# Mutating a minibinder against a DUF3558 domain-containing protein

The target is a DUF3558 domain-containing protein from *Antrihabitans stalactiti*.

Target sequence: MRSGGLVRILRVAFPRSRRASLLLLAIGIAGCGGNGDSSVAVSAAPAAATHLTLGPCNSAADSEVVTATGVSTLTRVVTSPIGCQWEAGPASNLTVVRTWWYRGTSIEVERSHDLAARQQVADVKVGSLNGFSARVGADRCEVYLADVPDVVSWSVEFAGPPHADACDAATGLAQLSVDRGAQ

Starting binder sequence: MSLEEEVEAIAKYIRDELKREFGSDLELEYEVKDRGFYFLVQFEFSNGKFFLARIYEEDGFLYLTLEQIQ

Modelled complex:
């Protein structure tokens, strides 16, 4: 079980000096370890479950991410086998769009994590896949879909006044992934 | 020490700590990407564990975010 105490994000600010910086990092990293998932994390669903066949960035092109969000300055900054991340704006206030393929987890685990973080959670269905959205106002939304035995996510976080609702953007991108991956 | 050198030292420290915490027997590769206004660091273990760090400087402080993706 991922508890609300699982450290997924560590955020530290420290004065810029050679010695102070290194000492502060030692404290931060040492505090993050040891809290793994339950070893009984999600068993794979039966072979009859729907499974998407997705290409890079869960089958979304950069231009489609721009179109869905209306943020023409987004550039892709992470490309990996498990997903992609796009960013726009200054480092202290980024618009961030992400897509991930979470292996070996379930919608129930991910939902409990977002409920512990006090996000507004609602059921969603995209194509034949069930999942949930977790939102903060109009400017931040995460959509998670059960692609058993995995989870596929899209998230949108706007830095300033959004041109679109964040959940509409994230759901639209998720729909694109599902449409292209449902074969 | 330049900011680039500080970031590289921080990335190496994080690599060593992640390897110690999550598996000294695993291979761990990292890559520092200079975005101009911040640095993005990817950490990927041979078993697929994946971490991202964001490092930037503002007003005399370094800000570090470290996130486990997988």
């Amino acid at each position: 079980m991922r508890s609300g105490g699982l450290v997924r994000i560590l955020r530290v600010a420290f004065p810029r000096s050679r010695r102070a910086s290194l000492l502060l990092l030692a404290i931060g990293i040492a505090g993050c370890g040891g809290n793994g998932d339950s070893s009984v994390a999600v068993s794979a669903a039966p072979a009859a479950a729907t499974h998407l066949t997705l290409g890079p960035c869960n089958s979304a092109a950069d231009s489609e991410v721009v179109t869905a969000t209306g943020v023409s300055t987004l550039t892709r900054v992470v490309t990996s086998p498990i997903g992609c991340q796009w960013e726009a704006g200054p480092a202290s206030n980024l618009t961030v769009v992400r897509t991930w393929w979470y292996r070996g987890t379930s919608i129930e685990v991910e939902r409990s994590h977002d409920l512990a973080a006090r996000q507004q959670v609602a059921d969603v269905k995209v194509g034949s896949l069930n999942g949930f959205s977790a939102r903060v106002g109009a400017d931040r939304c995460e959509v998670y879909l059960a692609d058993v035995p995995d989870v596929v996510s899209w998230s949108v976080e706007f830095a300033g006044p959004p041109h679109a609702d964040a959940c509409d953007a994230a759901t639209g991108l998720a729909q694109l992934s599902v449409d292209r991956g449902a074969q | 020490m330049s900011l680039e050198e500080e970031v590289e030292a921080i990335a190496k420290y994080i690599r060593d700590e992640l390897k110690r915490e999550f598996g000294s027997d695993l291979e761990l590769e990292y890559e520092v990407k200079d975005r101009g206004f911040y640095f993005l660091v990817q950490f990927e273990f041979s078993n697929g564990k994946f971490f991202l760090a964001r490092i930037y400087e503002e007003d005399g402080f370094l800000y570090l975010t470290l996130e486990q993706i997988q």

Every structure and outcome here is a model's prediction, and none is a laboratory measurement.

## Step 1: Leu52 to His, Leu64 to Met, Glu67 to Ser

The predicted effect of these mutations is negative, so the starting design remains the baseline. Binder position 52 lies in strand 3, and 64 and 67 in strand 4. Neither design docks reliably, which leaves no contacts to explain the difference.

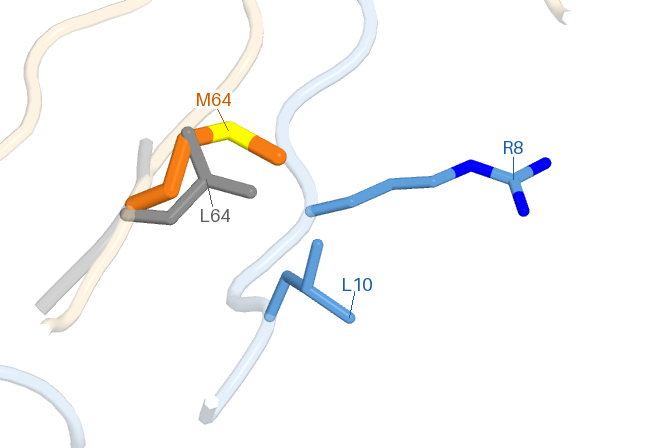
Leu64 to Met near target Arg8 and Leu10, with the old binder overlaid on the new pose, the old side chain gray, the new one orange and target residues blue. Here and below, any dashes link polar atoms that lie close in one sampled model; the description keeps to bonds found in a majority of the models.

## Step 2: Leu62 to Phe

This strand 4 mutation is predicted to stabilize the complex and becomes the baseline. Where the Leu62 design has no dependable pose, Phe62 forms a backbone hydrogen bond with target Phe14 and packs against Phe14 and Arg16. The flat ring probably suits these aromatic and guanidinium neighbors, helping the binder and target strands settle into register.

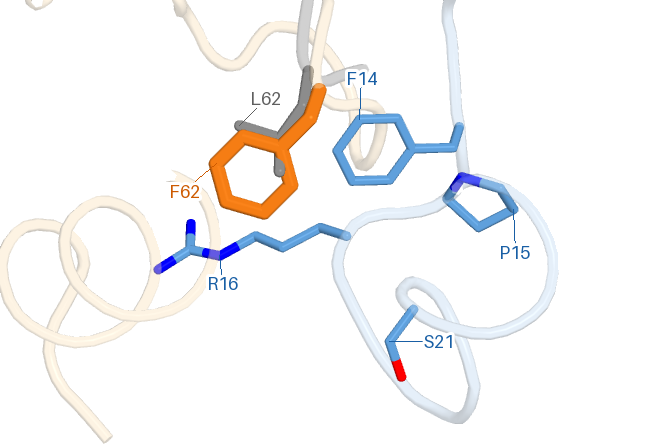
Leu62 to Phe, with target Phe14, Pro15, Arg16 and Ser21.

## Step 3: Phe61 to Tyr

The predicted effect is neutral, and the baseline keeps Phe61. Either ring at this strand 4 position rests on target Phe14 and Pro15, suggesting that the hydroxyl adds little. Binder Tyr13 gains a hydrogen bond to the backbone of target Ala26, with no evident benefit.

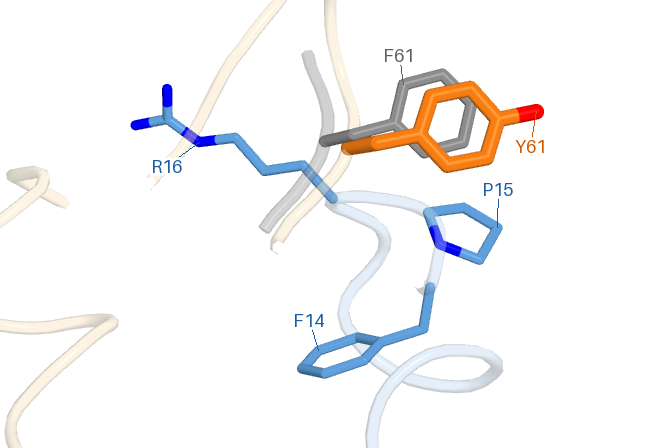
Phe61 to Tyr, with target Phe14, Pro15 and Arg16.

## Step 4: Phe37 to Arg, Lys49 to Glu

The pair is inferior by the score and is dropped. In the baseline, loop residue Phe37 packs on target Ala91, while Lys49 in strand 3 has no lasting partner. The variant's placement is uncertain. Putting a charge at a nonpolar contact may be responsible, but the charge reversal at 49 could also contribute.

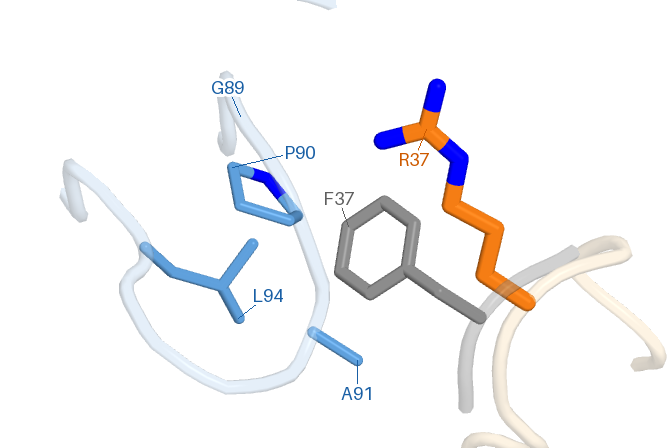
Phe37 to Arg, with target Gly89, Pro90, Ala91 and Leu94.

## Step 5: Tyr13 to Ile, Glu44 to Asp

Here the predicted effect is positive, and both mutations enter the baseline. In binder helix 1, Tyr13 packs only on target Leu25, whereas Ile13 meets Ser21, Leu24 and Leu25. A compact aliphatic side chain may fit this leucine-rich target helix better. In strand 2, Glu44 merely grazes target Pro81, and Asp44 makes no consistent contact.

Elsewhere, binder Ile10 and Tyr38 gain packing on target Leu24 and Leu94 respectively, while binder Ile69 leaves Ile82 and Gln70 leaves Tyr102. Neither mutation can be credited alone.

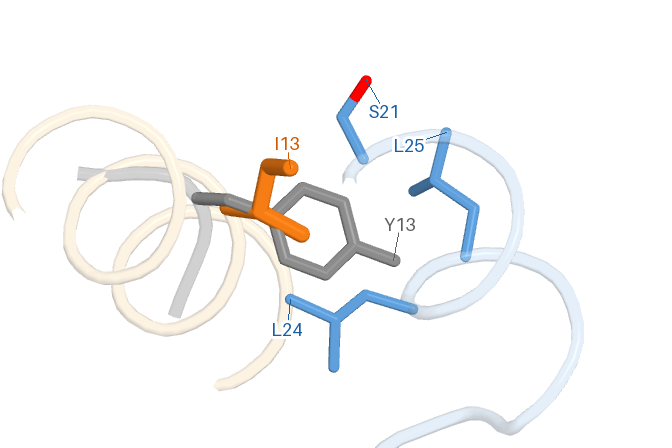
Tyr13 to Ile, with target Ser21, Leu24 and Leu25.

## Step 6: Ile10 to Val, Tyr38 to Lys, Gln42 to Trp

Together these are predicted to stabilize the complex, and all are carried forward. Val10 in helix 1 keeps the contact with target Phe14 but gives up Leu24. In the loop, Tyr38 hydrogen-bonds to target Glu87 and packs on Ala91 and Leu94; Lys38 trades all this for a salt bridge with Glu87. In strand 2, Gln42 only brushes target Val78, Thr79 and Ser80, while the broad indole of Trp42 covers Ser80 and Pro81, and the residue hydrogen-bonds to the Thr79 backbone.

Binder Asp44 and Gly48 also engage target Arg103, and binder Gln70 returns to Tyr102, although contacts from binder Ile13, Lys33 and Phe37 are lost. This step cannot apportion the gain.

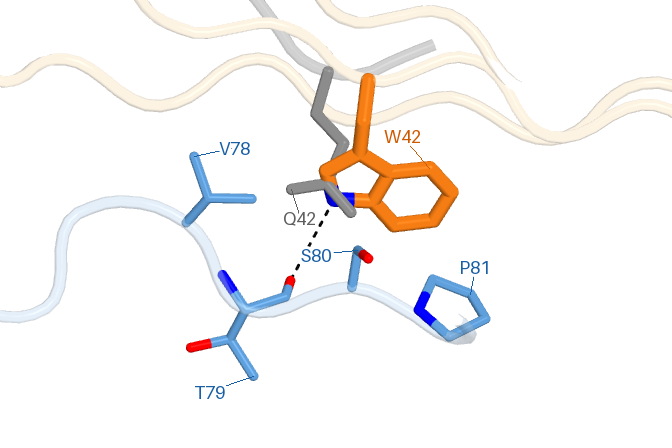
Gln42 to Trp, with target Val78, Thr79, Ser80 and Pro81.

## Step 7: Leu18 to Glu, Phe22 to Tyr, Gly60 to Met

The predicted effect is strongly negative, and the baseline stands. Beforehand, helix 1 residue Leu18 lightly touches target Ile29, Phe22 packs on Gly33, and loop residue Gly60 makes a backbone hydrogen bond with Arg16. The variant has no reliable pose. Charging a hydrophobic helix position or restricting a flexible glycine could each disturb the fold, but the cause is unresolved.

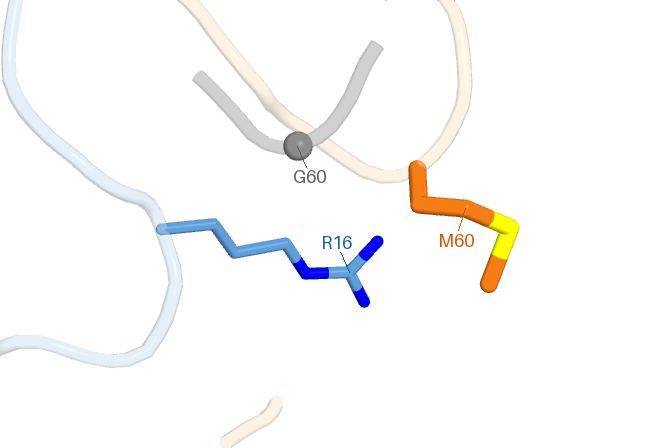
Gly60 to Met near target Arg16, with the variant overlaid on the earlier pose.

## Step 8: Asp44 to Glu, Gln70 to Lys

These mutations are predicted to destabilize the complex severely and are discarded. Binder Asp44 forms a salt bridge with target Arg103, and the terminal Gln70 packs on Tyr102 and Arg103 and hydrogen-bonds to the latter's backbone. With the mutations, docking becomes uncertain. Lysine may be repelled by that arginine, though the longer acid could also fit poorly.

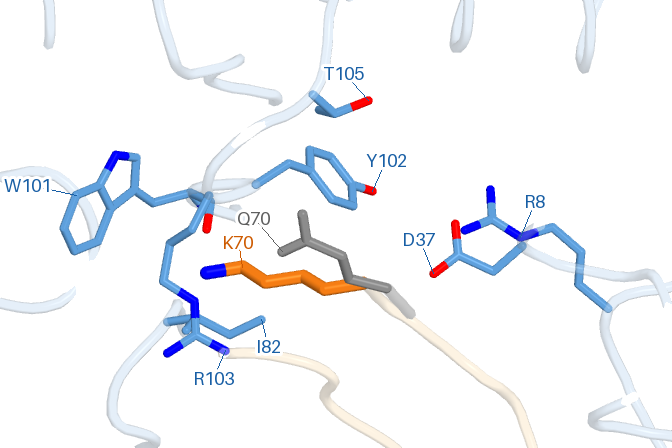
Gln70 to Lys, overlaid on the earlier pose, with target residues including Arg8, Tyr102 and Arg103.

## Step 9: Leu52 to Asp, Gln68 to Glu

This variant is far inferior by the score, leaving the baseline unchanged. Leu52 in strand 3 packs on target Val78, and Gln68 in strand 4 pairs with the Arg8 backbone. The mutated binder has no trustworthy placement. Burying a carboxylate at a hydrophobic contact is a plausible cause, though it is not tested separately.

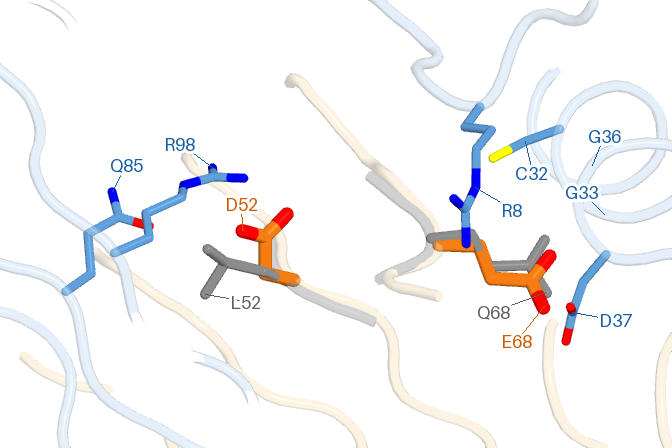
Gln68 to Glu and Leu52 to Asp, overlaid on the earlier pose, with target residues including Arg8, Gln85 and Arg98.

## Step 10: Phe50 to Leu

The predicted effect is sharply negative, so Phe50 stays. From strand 3, its ring packs against target Ser80, Ile82 and Trp100, whereas the leucine variant fails to dock convincingly. Hydrophobicity alone seems insufficient here, and the site probably needs the ring's size and flat shape.

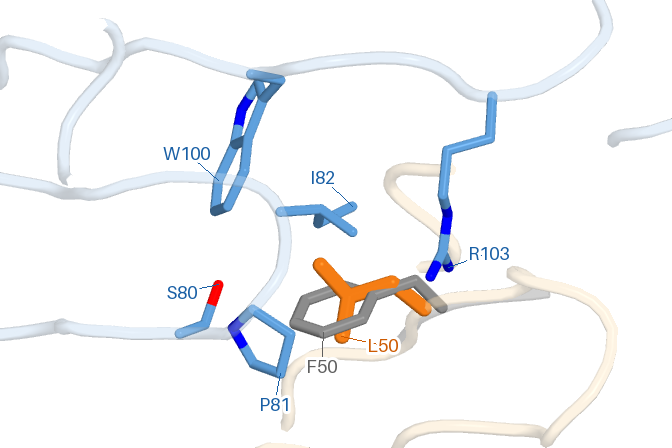
Phe50 to Leu, overlaid on the earlier pose, with target Ser80, Pro81, Ile82, Trp100 and Arg103.

## Step 11: Gln70 to Asn

Superior by the score, this variant becomes the baseline. Asn70 retains the packing on target Tyr102 and Arg103 and the bond to the Arg103 backbone, and adds a further hydrogen bond to Arg103. The shorter amide may be better placed for that arginine. The gain comes despite binder Phe22 losing target Gly33 and binder Arg54 losing a salt bridge with target Glu87.

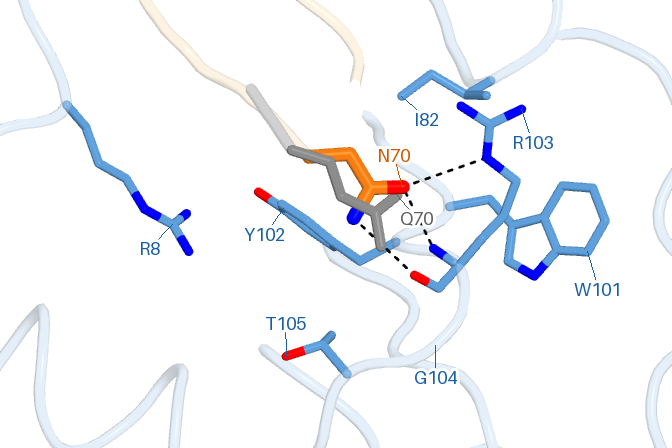
Gln70 to Asn, with target residues including Trp101, Tyr102 and Arg103.

## Step 12: Leu66 to Ile

This mutation is predicted to destabilize the complex greatly and is not kept. Both isomers at this strand 4 position pair with the backbone of target Leu10 and pack on it. Elsewhere, binder Gln68 loses its packing on target Arg8 and binder Asn70 its extra bond to Arg103, while binder Phe37 gains Leu94. Branching nearer the backbone may shift the strand's end, but the contacts hardly explain so large a drop.

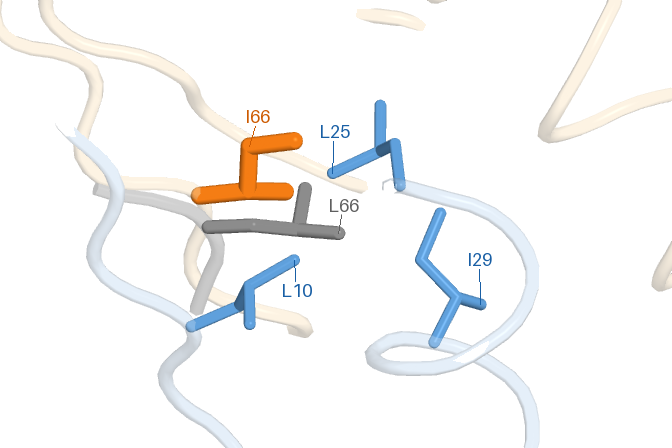
Leu66 to Ile, with target Leu10, Leu25 and Ile29.

## Step 13: Trp42 to Gln

Restoring the original glutamine has a strongly negative predicted effect, and the baseline keeps Trp42. The bond to the target Thr79 backbone and the packing on Ser80 and Pro81 give way to an uncertain pose. This reversal isolates one mutation from step 6 and shows that the modelled interface now depends on it, probably because glutamine cannot cover the same surface.

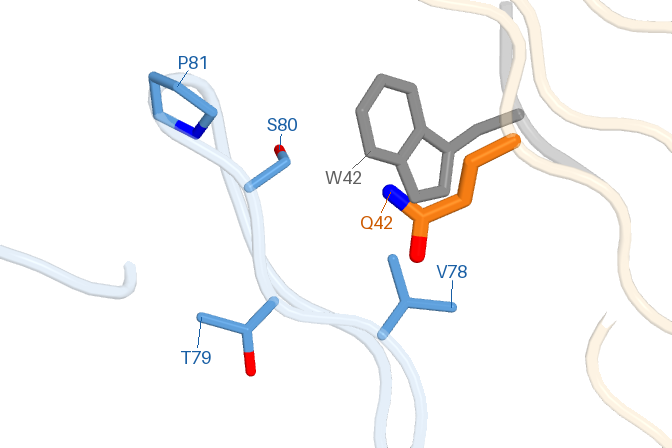
Trp42 to Gln, with target Val78, Thr79, Ser80 and Pro81.

## Step 14: Ile13 to Val, Arg54 to Glu

The pair is predicted to stabilize the complex and joins the baseline. Binder Ile13 packs on target Ser21, Leu22 and Leu25, and Val13 on Ser21 and Leu24. Neither residue at 54, in strand 3, holds a persistent contact. New packing appears between binder Glu17 and target Leu25, Glu21 and Ala30, and Phe37 and Leu94. Valine may let the helices sit closer, but the charge reversal's share is unknown.

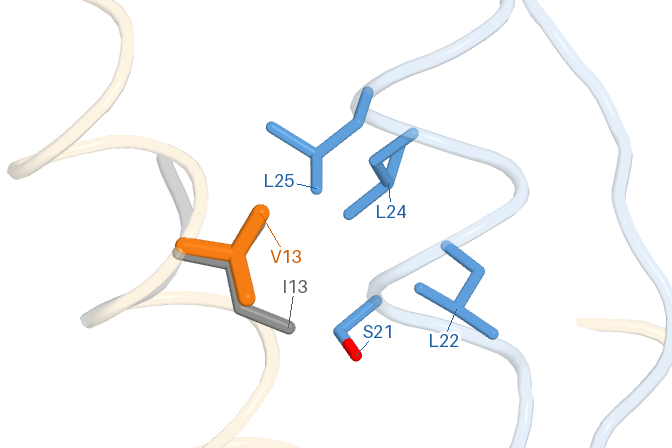
Ile13 to Val, with target Ser21, Leu22, Leu24 and Leu25.

## Step 15: Leu66 to Ala

Alanine is much inferior by the score, so leucine remains. The backbone bond to target Leu10 survives, but the packing that Leu66 now makes on target Ile29 disappears. Binder Glu21 also loses Ala30, while binder Ile69 gains Ile82. Since isoleucine also fares badly, the position appears to need leucine's particular reach and shape.

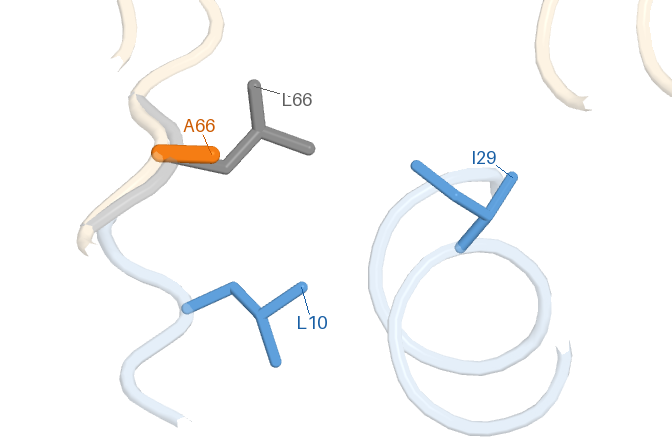
Leu66 to Ala, with target Leu10 and Ile29.

## Step 16: Ser2 to Asp, Lys38 to Glu, Glu57 to Asp

The predicted effect is heavily negative, and none of these is adopted. Near the binder's N-terminus, Ser2 skims target Arg16, while Asp2 has no regular contact. Glu38 replaces the salt bridge to target Glu87 with a close approach of like charges. In strand 3, Asp57 forms a salt bridge with target Arg16, on which Glu57 only packs.

Binder Ile14 gains target Ile29 as Leu66 shifts from it to Leu10, and binder Glu21 and Leu40 lose packing. Repulsion at 38 is the likeliest cause, though it is not isolated.

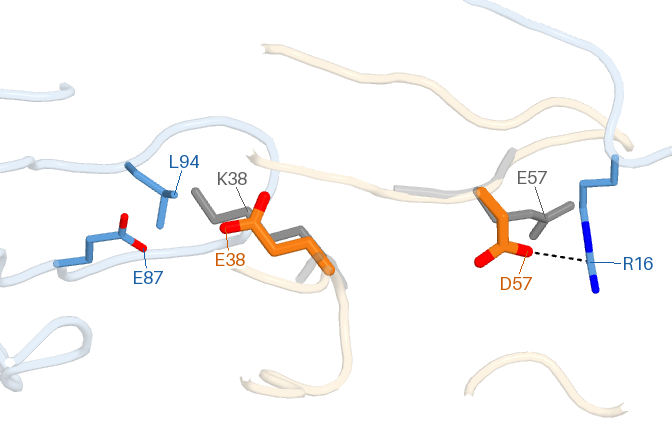
Lys38 to Glu and Glu57 to Asp, with target Arg16, Glu87 and Leu94.

## The final design

The best design is the baseline from step 14. It is far superior to the start by the score, and its interface is predicted with confidence.

Final binder sequence: MSLEEEVEAVAKVIRDELKREFGSDLELEYEVKDRGFKFLVWFDFSNGKFFLAEIYEEDGFFYLTLEQIN

It carries Ile10 to Val, Tyr13 to Val, Tyr38 to Lys, Gln42 to Trp, Glu44 to Asp, Arg54 to Glu, Leu62 to Phe and Gln70 to Asn.

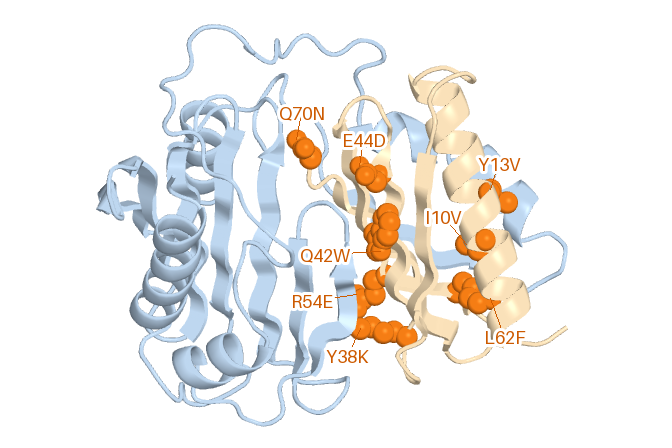
The final complex, with the target pale blue, the binder pale orange and side chains that differ from the start as orange spheres.

## What this target wants

The predictions favor a binder whose even positions from 60 to 68 pair with the target backbone from Arg16 back to Arg8. Along this stretch, they favor phenylalanine at 62 against target Phe14 and Arg16, and leucine at 66 near target Leu10 and Ile29. Either phenylalanine or tyrosine serves at 61.

On the target's other strands, the favored anchors are aromatic: binder Trp42 over Ser80 and Pro81, and binder Phe50 against Ile82 and Trp100. A short, neutral amide at 70 suits target Arg103. Evidence from grouped mutations, which is less certain, supports a small aliphatic residue at 13, lysine at 38 facing target Glu87, and aspartate at 44 facing Arg103.

The predictions argue against shrinking the aromatic anchors or replacing Leu66 with isoleucine or alanine. More tentatively, they disfavor charges at the hydrophobic binder positions 18, 37 and 52, and like charges beside target Glu87 or Arg103.